A leucine on a surface loop stood at the centre of this binding site, surrounded by side chains of a nanobody (VHH). The loop belonged to the target, a thioredoxin family protein from Pseudarthrobacter psychrotolerans. Every structure and binding outcome described here was computed, not measured.

Target sequence: MRIELLHIDECPNMAKAQERLESALTALGHSDIPVITRLLASASDIAGTGFAGSPTITLNGSDIFPTGAPADDLACRIYATPSGLAGQPTINQITEALKNNGL

Starting nanobody: QVQLQESGGGLVQAGGSLRLSCAASGSIDYINVAGWYRQAPGKQREFVAISHGSRTGEAGSVKGRFTISRDNAKNTVYLQMNSLEPEDTAVYYCNVLDKGVHYWGQGTQVTVSA

Here is the predicted structure of the unmutated complex.
Amino acid sequence: MRIELLHIDECPNMAKAQERLESALTALGHSDIPVITRLLASASDIAGTGFAGSPTITLNGSDIFPTGAPADDLACRIYATPSGLAGQPTINQITEALKNNGL
Amino acid sequence: QVQLQESGGGLVQAGGSLRLSCAASGSIDYINVAGWYRQAPGKQREFVAISHGSRTGEAGSVKGRFTISRDNAKNTVYLQMNSLEPEDTAVYYCNVLDKGVHYWGQGTQVTVSA
């Protein structure tokens, strides 16, 4: 089982997204699963990753958020949260997305 | 500081159309990330539409009926609402994300009568 956090240099929300992902894993009783961060530095790095904008969370190479379209460029991602548009999903959104993907 | 001024709400018959506007002013160069949320009485606020760069998206319940657009020369975001149904009755809020800060309008009431 492989959990990756895909990001780019110019997206400042990486640290918060990682904290939220780790909190969601702990809440699901999966704190033993490491989060692997992966920096995408060029467009050629995107292929085969499931990247849909920075940050993207993948489980076994698949984006856990069904609304994400695969991206072909290095860009930030915007999530629609209950409190407004944001650069990262909430802990609750991540928890539900992980559950919907089999955790 | 950024101020958002919503307009265009009102009372309309089912099947009708309205166009909401959200004009941004203050310390903002241009709108890059903006969207619309709505809140019906007794319900939680829900996402309606987003404009991010050249991309747009709408919630499934309004897709095909509502269209978000932007006029960067006017720093204004629009929501074109067609084929309105009574279930679309809500207060509509503009949301702009600029430099990591959320800005919200005061809301504009949309009422769709049967």

Numbering is sequential along each chain and follows no antibody scheme. In the starting model, that leucine, target Leu85, lay against binder Val33, Tyr37, Phe47, Ile50 and His102, while its backbone formed hydrogen bonds with binder Asn95 and His102. Nearby, target Ile78 met binder Val33, Ile50 and His52. Each candidate was a mutation of the best binder so far, called the parent.

## Candidate 1: G35E

Carrying G35E, the binder was predicted to attach less firmly. Its Gly35, in CDR1, had only grazed target Leu85, and with glutamate no reliable binding pose emerged. Burying a charge beside a hydrophobic side chain is costly, though the added bulk alone may have been enough.

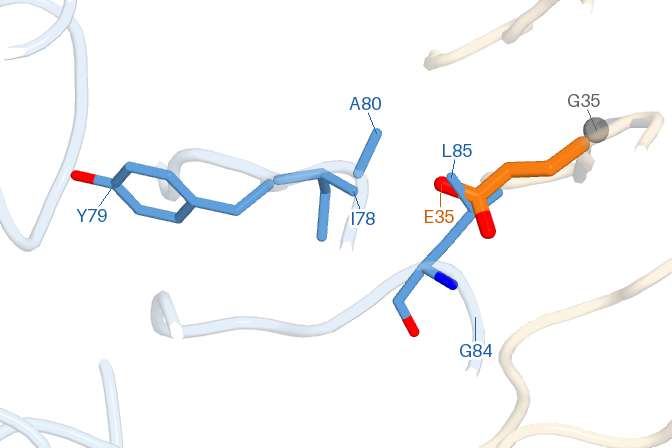
G35E is laid onto the parent's pose, with the old residue gray, the new one orange, and target Ile78, Tyr79, Ala80, Gly84 and Leu85 blue. The close-ups each come from a single predicted structure, whose polar contacts are dashed; the text counts only contacts that most of the models share.

## Candidate 2: G35L

With G35L, predicted binding went down. Leucine matched the chemistry of target Leu85, yet this complex could not be modelled with confidence either. Since charged and nonpolar replacements both lost, the position probably had little room for a side chain.

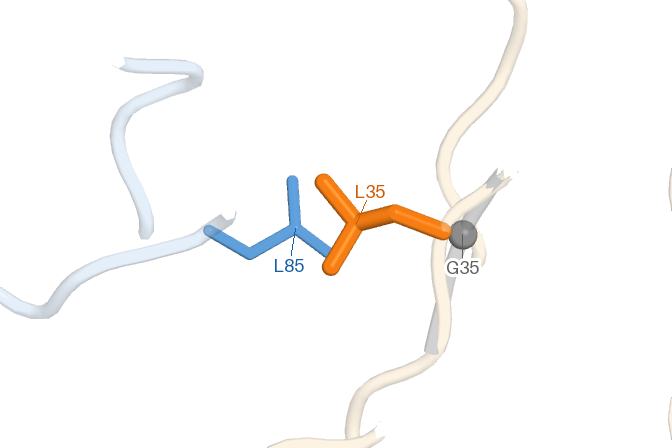
G35L is overlaid on the parent's pose beside target Leu85.

## Candidate 3: N95M

N95M, in CDR3, was expected to lower affinity. Binder Asn95 had hydrogen-bonded to the backbone of target Leu85. Methionine is longer and lacks the amide, but without a trustworthy pose the effects of size and polarity could not be separated.

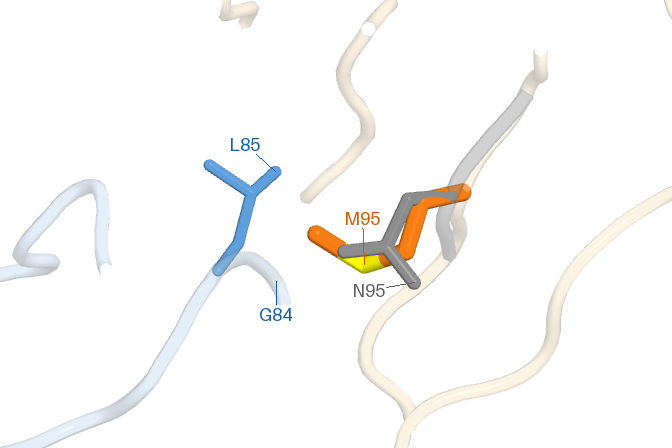
N95M is overlaid on the parent's pose near target Gly84 and Leu85.

## Candidate 4: L97V

Computed affinity after L97V stood below the parent's. Leu97, in the binder's CDR3, had rested against target Ala86, whereas the variant could not be placed reliably. Valine is still hydrophobic but shorter, and may have failed to reach the loop.

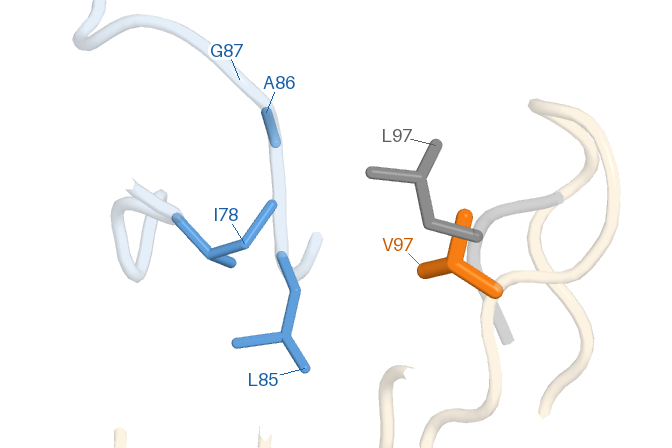
L97V is shown with target Ile78, Leu85, Ala86 and Gly87.

## Candidate 5: L97T

Carrying L97T, the binder was modelled as holding less firmly. Again the arrangement of the complex was uncertain. Threonine shares valine's short, branched shape and adds a hydroxyl, so it too probably made a poor substitute for leucine against the methyl group of target Ala86.

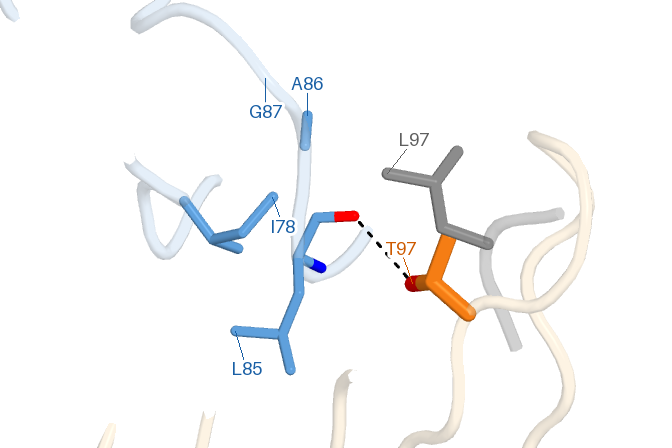
L97T appears beside target Ile78, Leu85, Ala86 and Gly87.

## Candidate 6: H52I

Predicted binding fell with H52I. In the binder's CDR2, His52 had lain against target Cys76 and Ile78, and isoleucine yielded no dependable pose. A flat ring may have fitted this surface better than a branched chain.

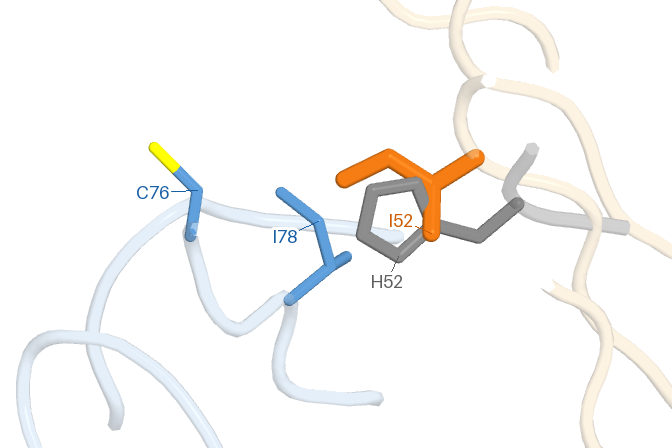
H52I is shown with target Cys76 and Ile78.

## Candidate 7: H52L

H52L was also expected to weaken affinity. Moving the branch farther from the backbone gave no convincing replacement for histidine's contacts with target Cys76 and Ile78, as the pose stayed uncertain. Hydrophobicity alone seemed insufficient, and the starting design remained the parent.

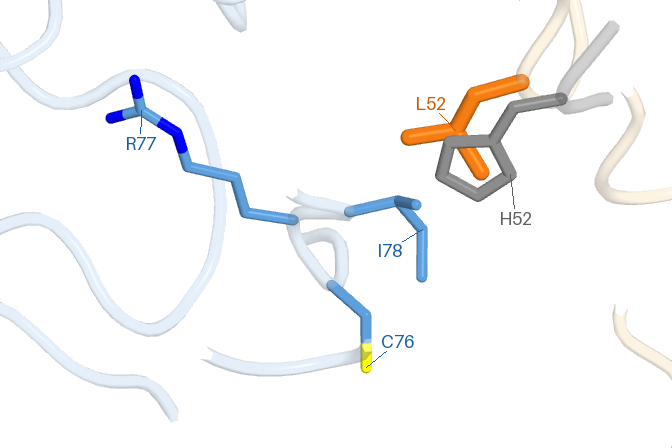
H52L appears beside target Cys76, Arg77 and Ile78.

## Candidate 8: H102N

Predicted affinity after H102N stood far above the parent's. In CDR3, His102 had touched target Gly84 and Leu85 and hydrogen-bonded to the Leu85 backbone. Asparagine kept the bond and the Gly84 contact but no longer pressed against Leu85, which binder Leu97 now reached. The smaller amide plausibly supplied the polar interaction while letting the two leucines meet. H102N was carried forward.

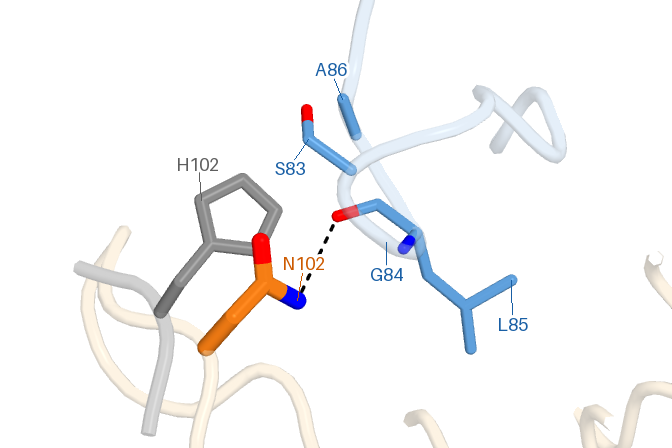
H102N is shown with target Ser83, Gly84, Leu85 and Ala86.

## Candidate 9: N95Y

Carrying N95Y, the binder was predicted to attach much less firmly than its new parent. The asparagine that had bonded to the backbone of target Leu85 was gone, and no credible pose remained. Tyrosine's ring was probably too large for a position so close to the loop.

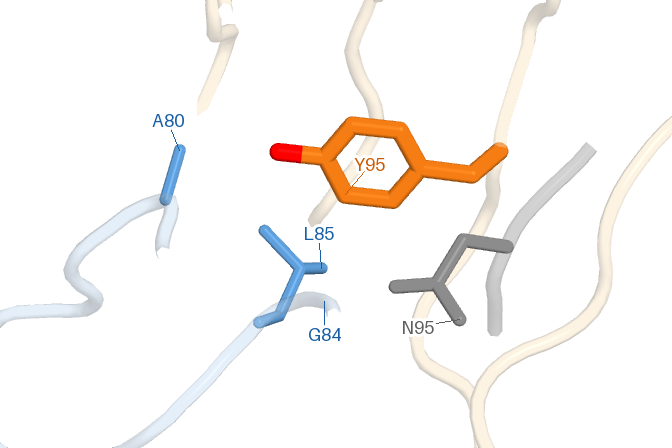
N95Y appears with target Ala80, Gly84 and Leu85.

## Candidate 10: L97F

With L97F, computed binding went down. Phenylalanine kept leucine's contacts with target Leu85 and Ala86 and added Ile78, but binder Tyr37 lost its contact with Leu85. The ring may have gained its extra reach by disturbing the packing around it.

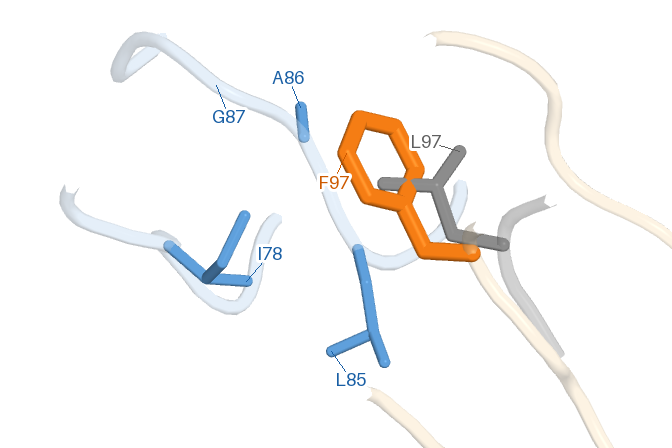
L97F is shown with target Ile78, Leu85, Ala86 and Gly87.

## Candidate 11: I50M

I50M, in CDR2, was expected to raise affinity. Methionine touched target Ile78 and Leu85 just as isoleucine had, so the contacts did not explain the gain. Its flexible, unbranched chain may have settled more closely against that hydrophobic pair. I50M joined H102N in the parent.

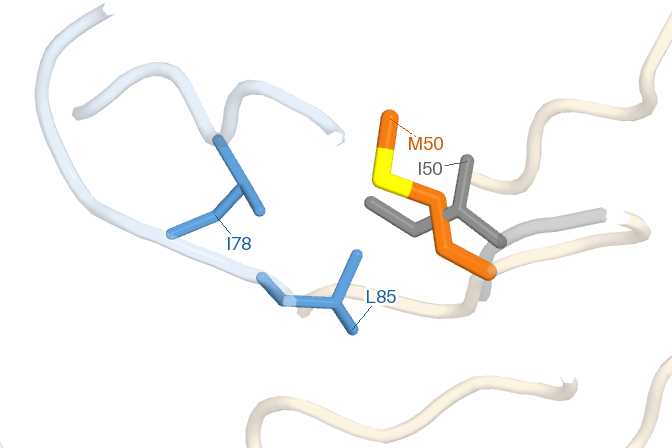
I50M appears beside target Ile78 and Leu85.

## Candidate 12: V33M

Modelled affinity after V33M stood below that of the updated parent. Val33, in CDR1, had bridged target Ile78 and Leu85, whereas methionine met only Ile78. Binder Tyr37 and Phe47 also lost touch with Leu85, although binder Arg55 gained a contact with target Ala71. The longer chain apparently shifted the nanobody away from the central leucine.

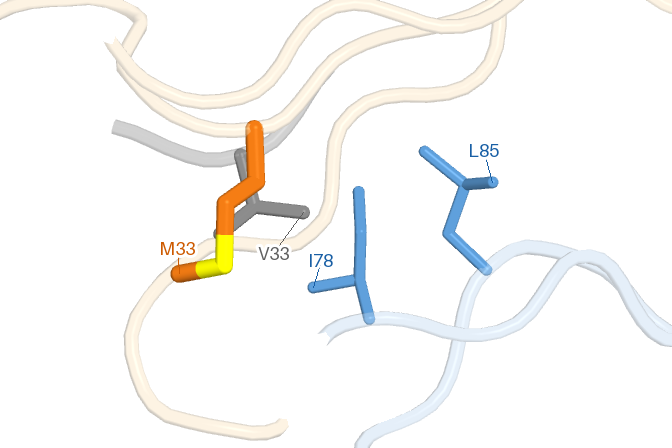
V33M is shown with target Ile78 and Leu85.

## Candidate 13: H52M

Carrying H52M, the binder was predicted to hold less firmly. Methionine retained histidine's partners, target Cys76 and Ile78, leaving the decline unexplained by contacts. Together with the isoleucine and leucine results, it suggested a preference for histidine's flat shape or its polarity.

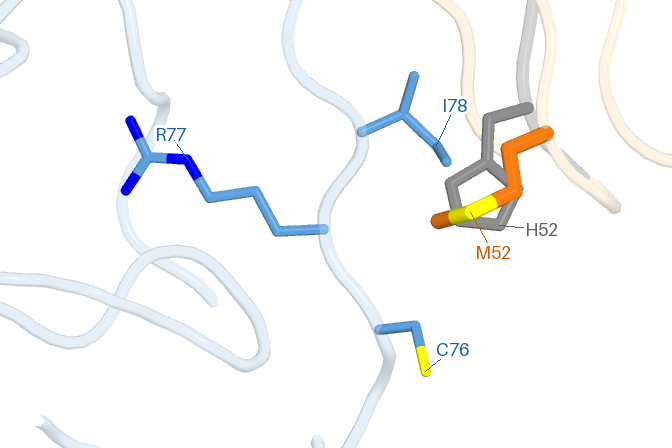
H52M appears with target Cys76, Arg77 and Ile78.

## Candidate 14: N102F

Predicted binding dropped sharply with N102F. Phenylalanine lay against target Leu85 and Ala86 but gave up asparagine's Gly84 contact and its hydrogen bond to the Leu85 backbone. Binder Val33 and Phe47 also parted from Leu85, and binder His52 from target Cys76. This supported the inference that position 102 suited a compact hydrogen-bonding group.

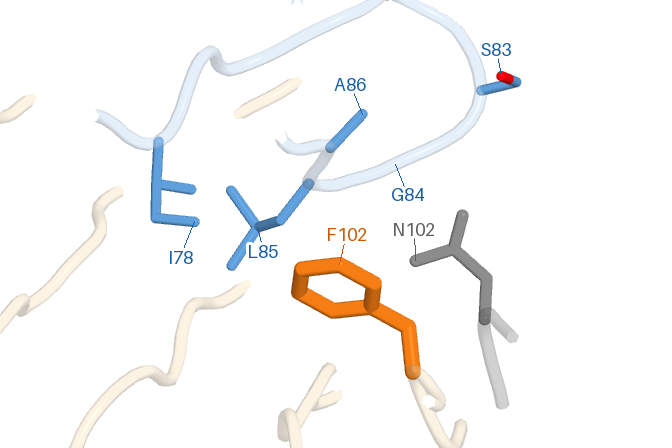
N102F is shown with target Ile78, Ser83, Gly84, Leu85 and Ala86.

## Candidate 15: N95Y

N95Y, now on the parent containing Met50, was again expected to lower affinity greatly. Replacing the amide bonded to target Leu85 once more left the pose unresolved. The change in CDR2 had apparently made no room for a ring here.

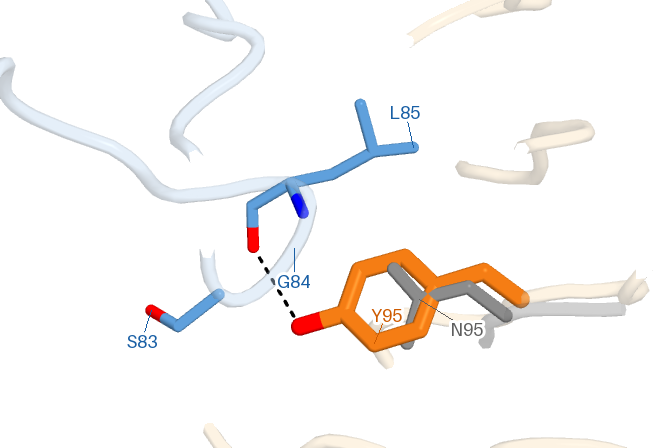
N95Y appears beside target Ser83, Gly84 and Leu85.

## Candidate 16: L97Y

Computed affinity after L97Y stood below the parent's. Like phenylalanine, tyrosine added target Ile78 to the existing Leu85 and Ala86 contacts. Nothing was lost elsewhere this time, so the contacts offered no explanation. With smaller and larger replacements both losing, leucine seemed the best match in size and shape.

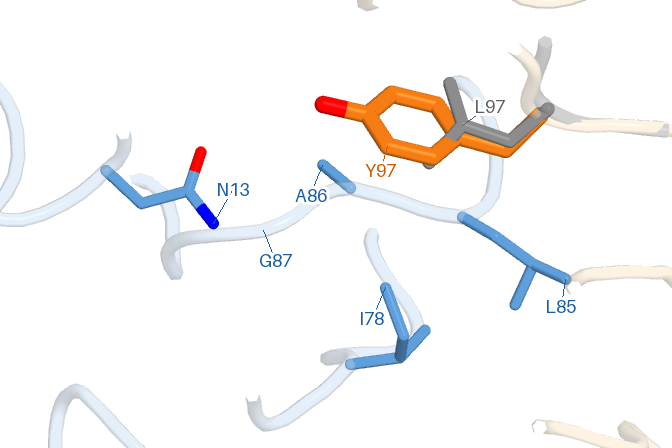
L97Y is shown with target Asn13, Ile78, Leu85, Ala86 and Gly87.

## Candidate 17: N95I

Carrying N95I, the binder was predicted to attach about as firmly as the parent. Isoleucine exchanged the backbone hydrogen bond for packing against target Gly84 and Leu85, while binder Phe47 lost Leu85 and binder Leu97 lost target Ala86. A compact side chain could apparently offset the missing bond where longer methionine and tyrosine had not, although methionine was tried on an earlier parent. N95I was not carried forward.

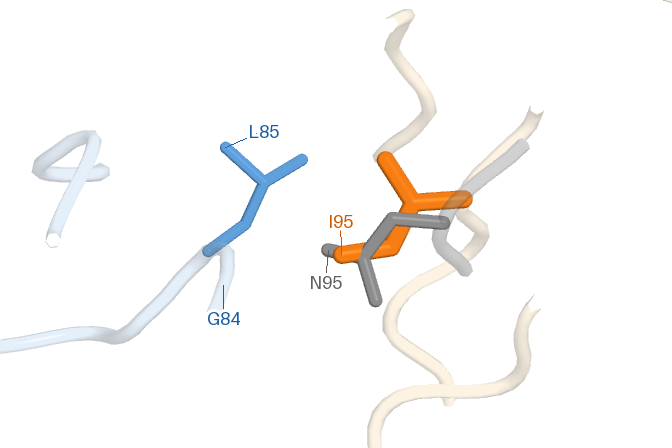
N95I appears beside target Gly84 and Leu85.

## The resulting design

The best design combined I50M and H102N, and its predicted binding was far better than that of the starting nanobody.

Final sequence: QVQLQESGGGLVQAGGSLRLSCAASGSIDYINVAGWYRQAPGKQREFVAMSHGSRTGEAGSVKGRFTISRDNAKNTVYLQMNSLEPEDTAVYYCNVLDKGVNYWGQGTQVTVSA

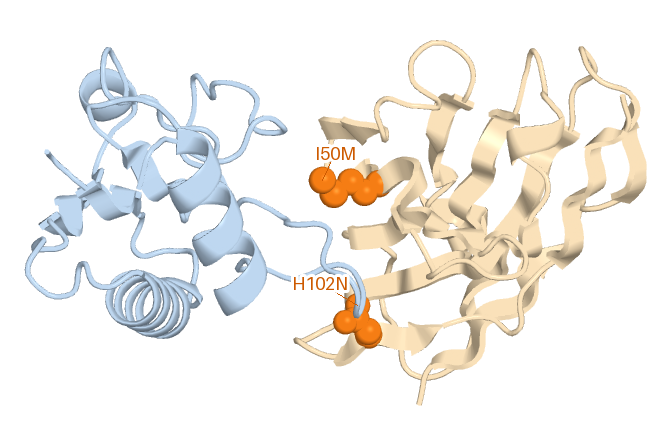
The whole final complex is shown with the target pale blue, the binder pale orange, and the I50M and H102N side chains as orange spheres.

The final interface was modelled with moderate confidence. The predictions favored a binder that enclosed target Ile78 and Leu85 in hydrophobic side chains while hydrogen-bonding to the loop's backbone. Binder Val33 and flexible Met50 spanned both residues, with medium-sized Leu97 and the framework aromatics Tyr37 and Phe47 completing the cover of Leu85. The binder's His52 ring lay against target Cys76 and Ile78, and its Trp104 against target Gly84. Hydrogen bonds ran from binder Asn95 and Asn102 to the target backbone at Leu85, from Tyr37 to Thr81 and Gly84, and from Arg55 to Ala69. The roles of Tyr37, Phe47, Arg55 and Trp104 were not tested by mutation.

Among the residues tried, the predictions favored a small amide at binder position 102, methionine at 50, and compact asparagine or isoleucine at 95, with Val33, Gly35, His52 and Leu97 retained. They disfavored added bulk at 33 or 35, large rings at 95, 97 or 102, shorter chains at 97, and nonpolar chains in place of His52.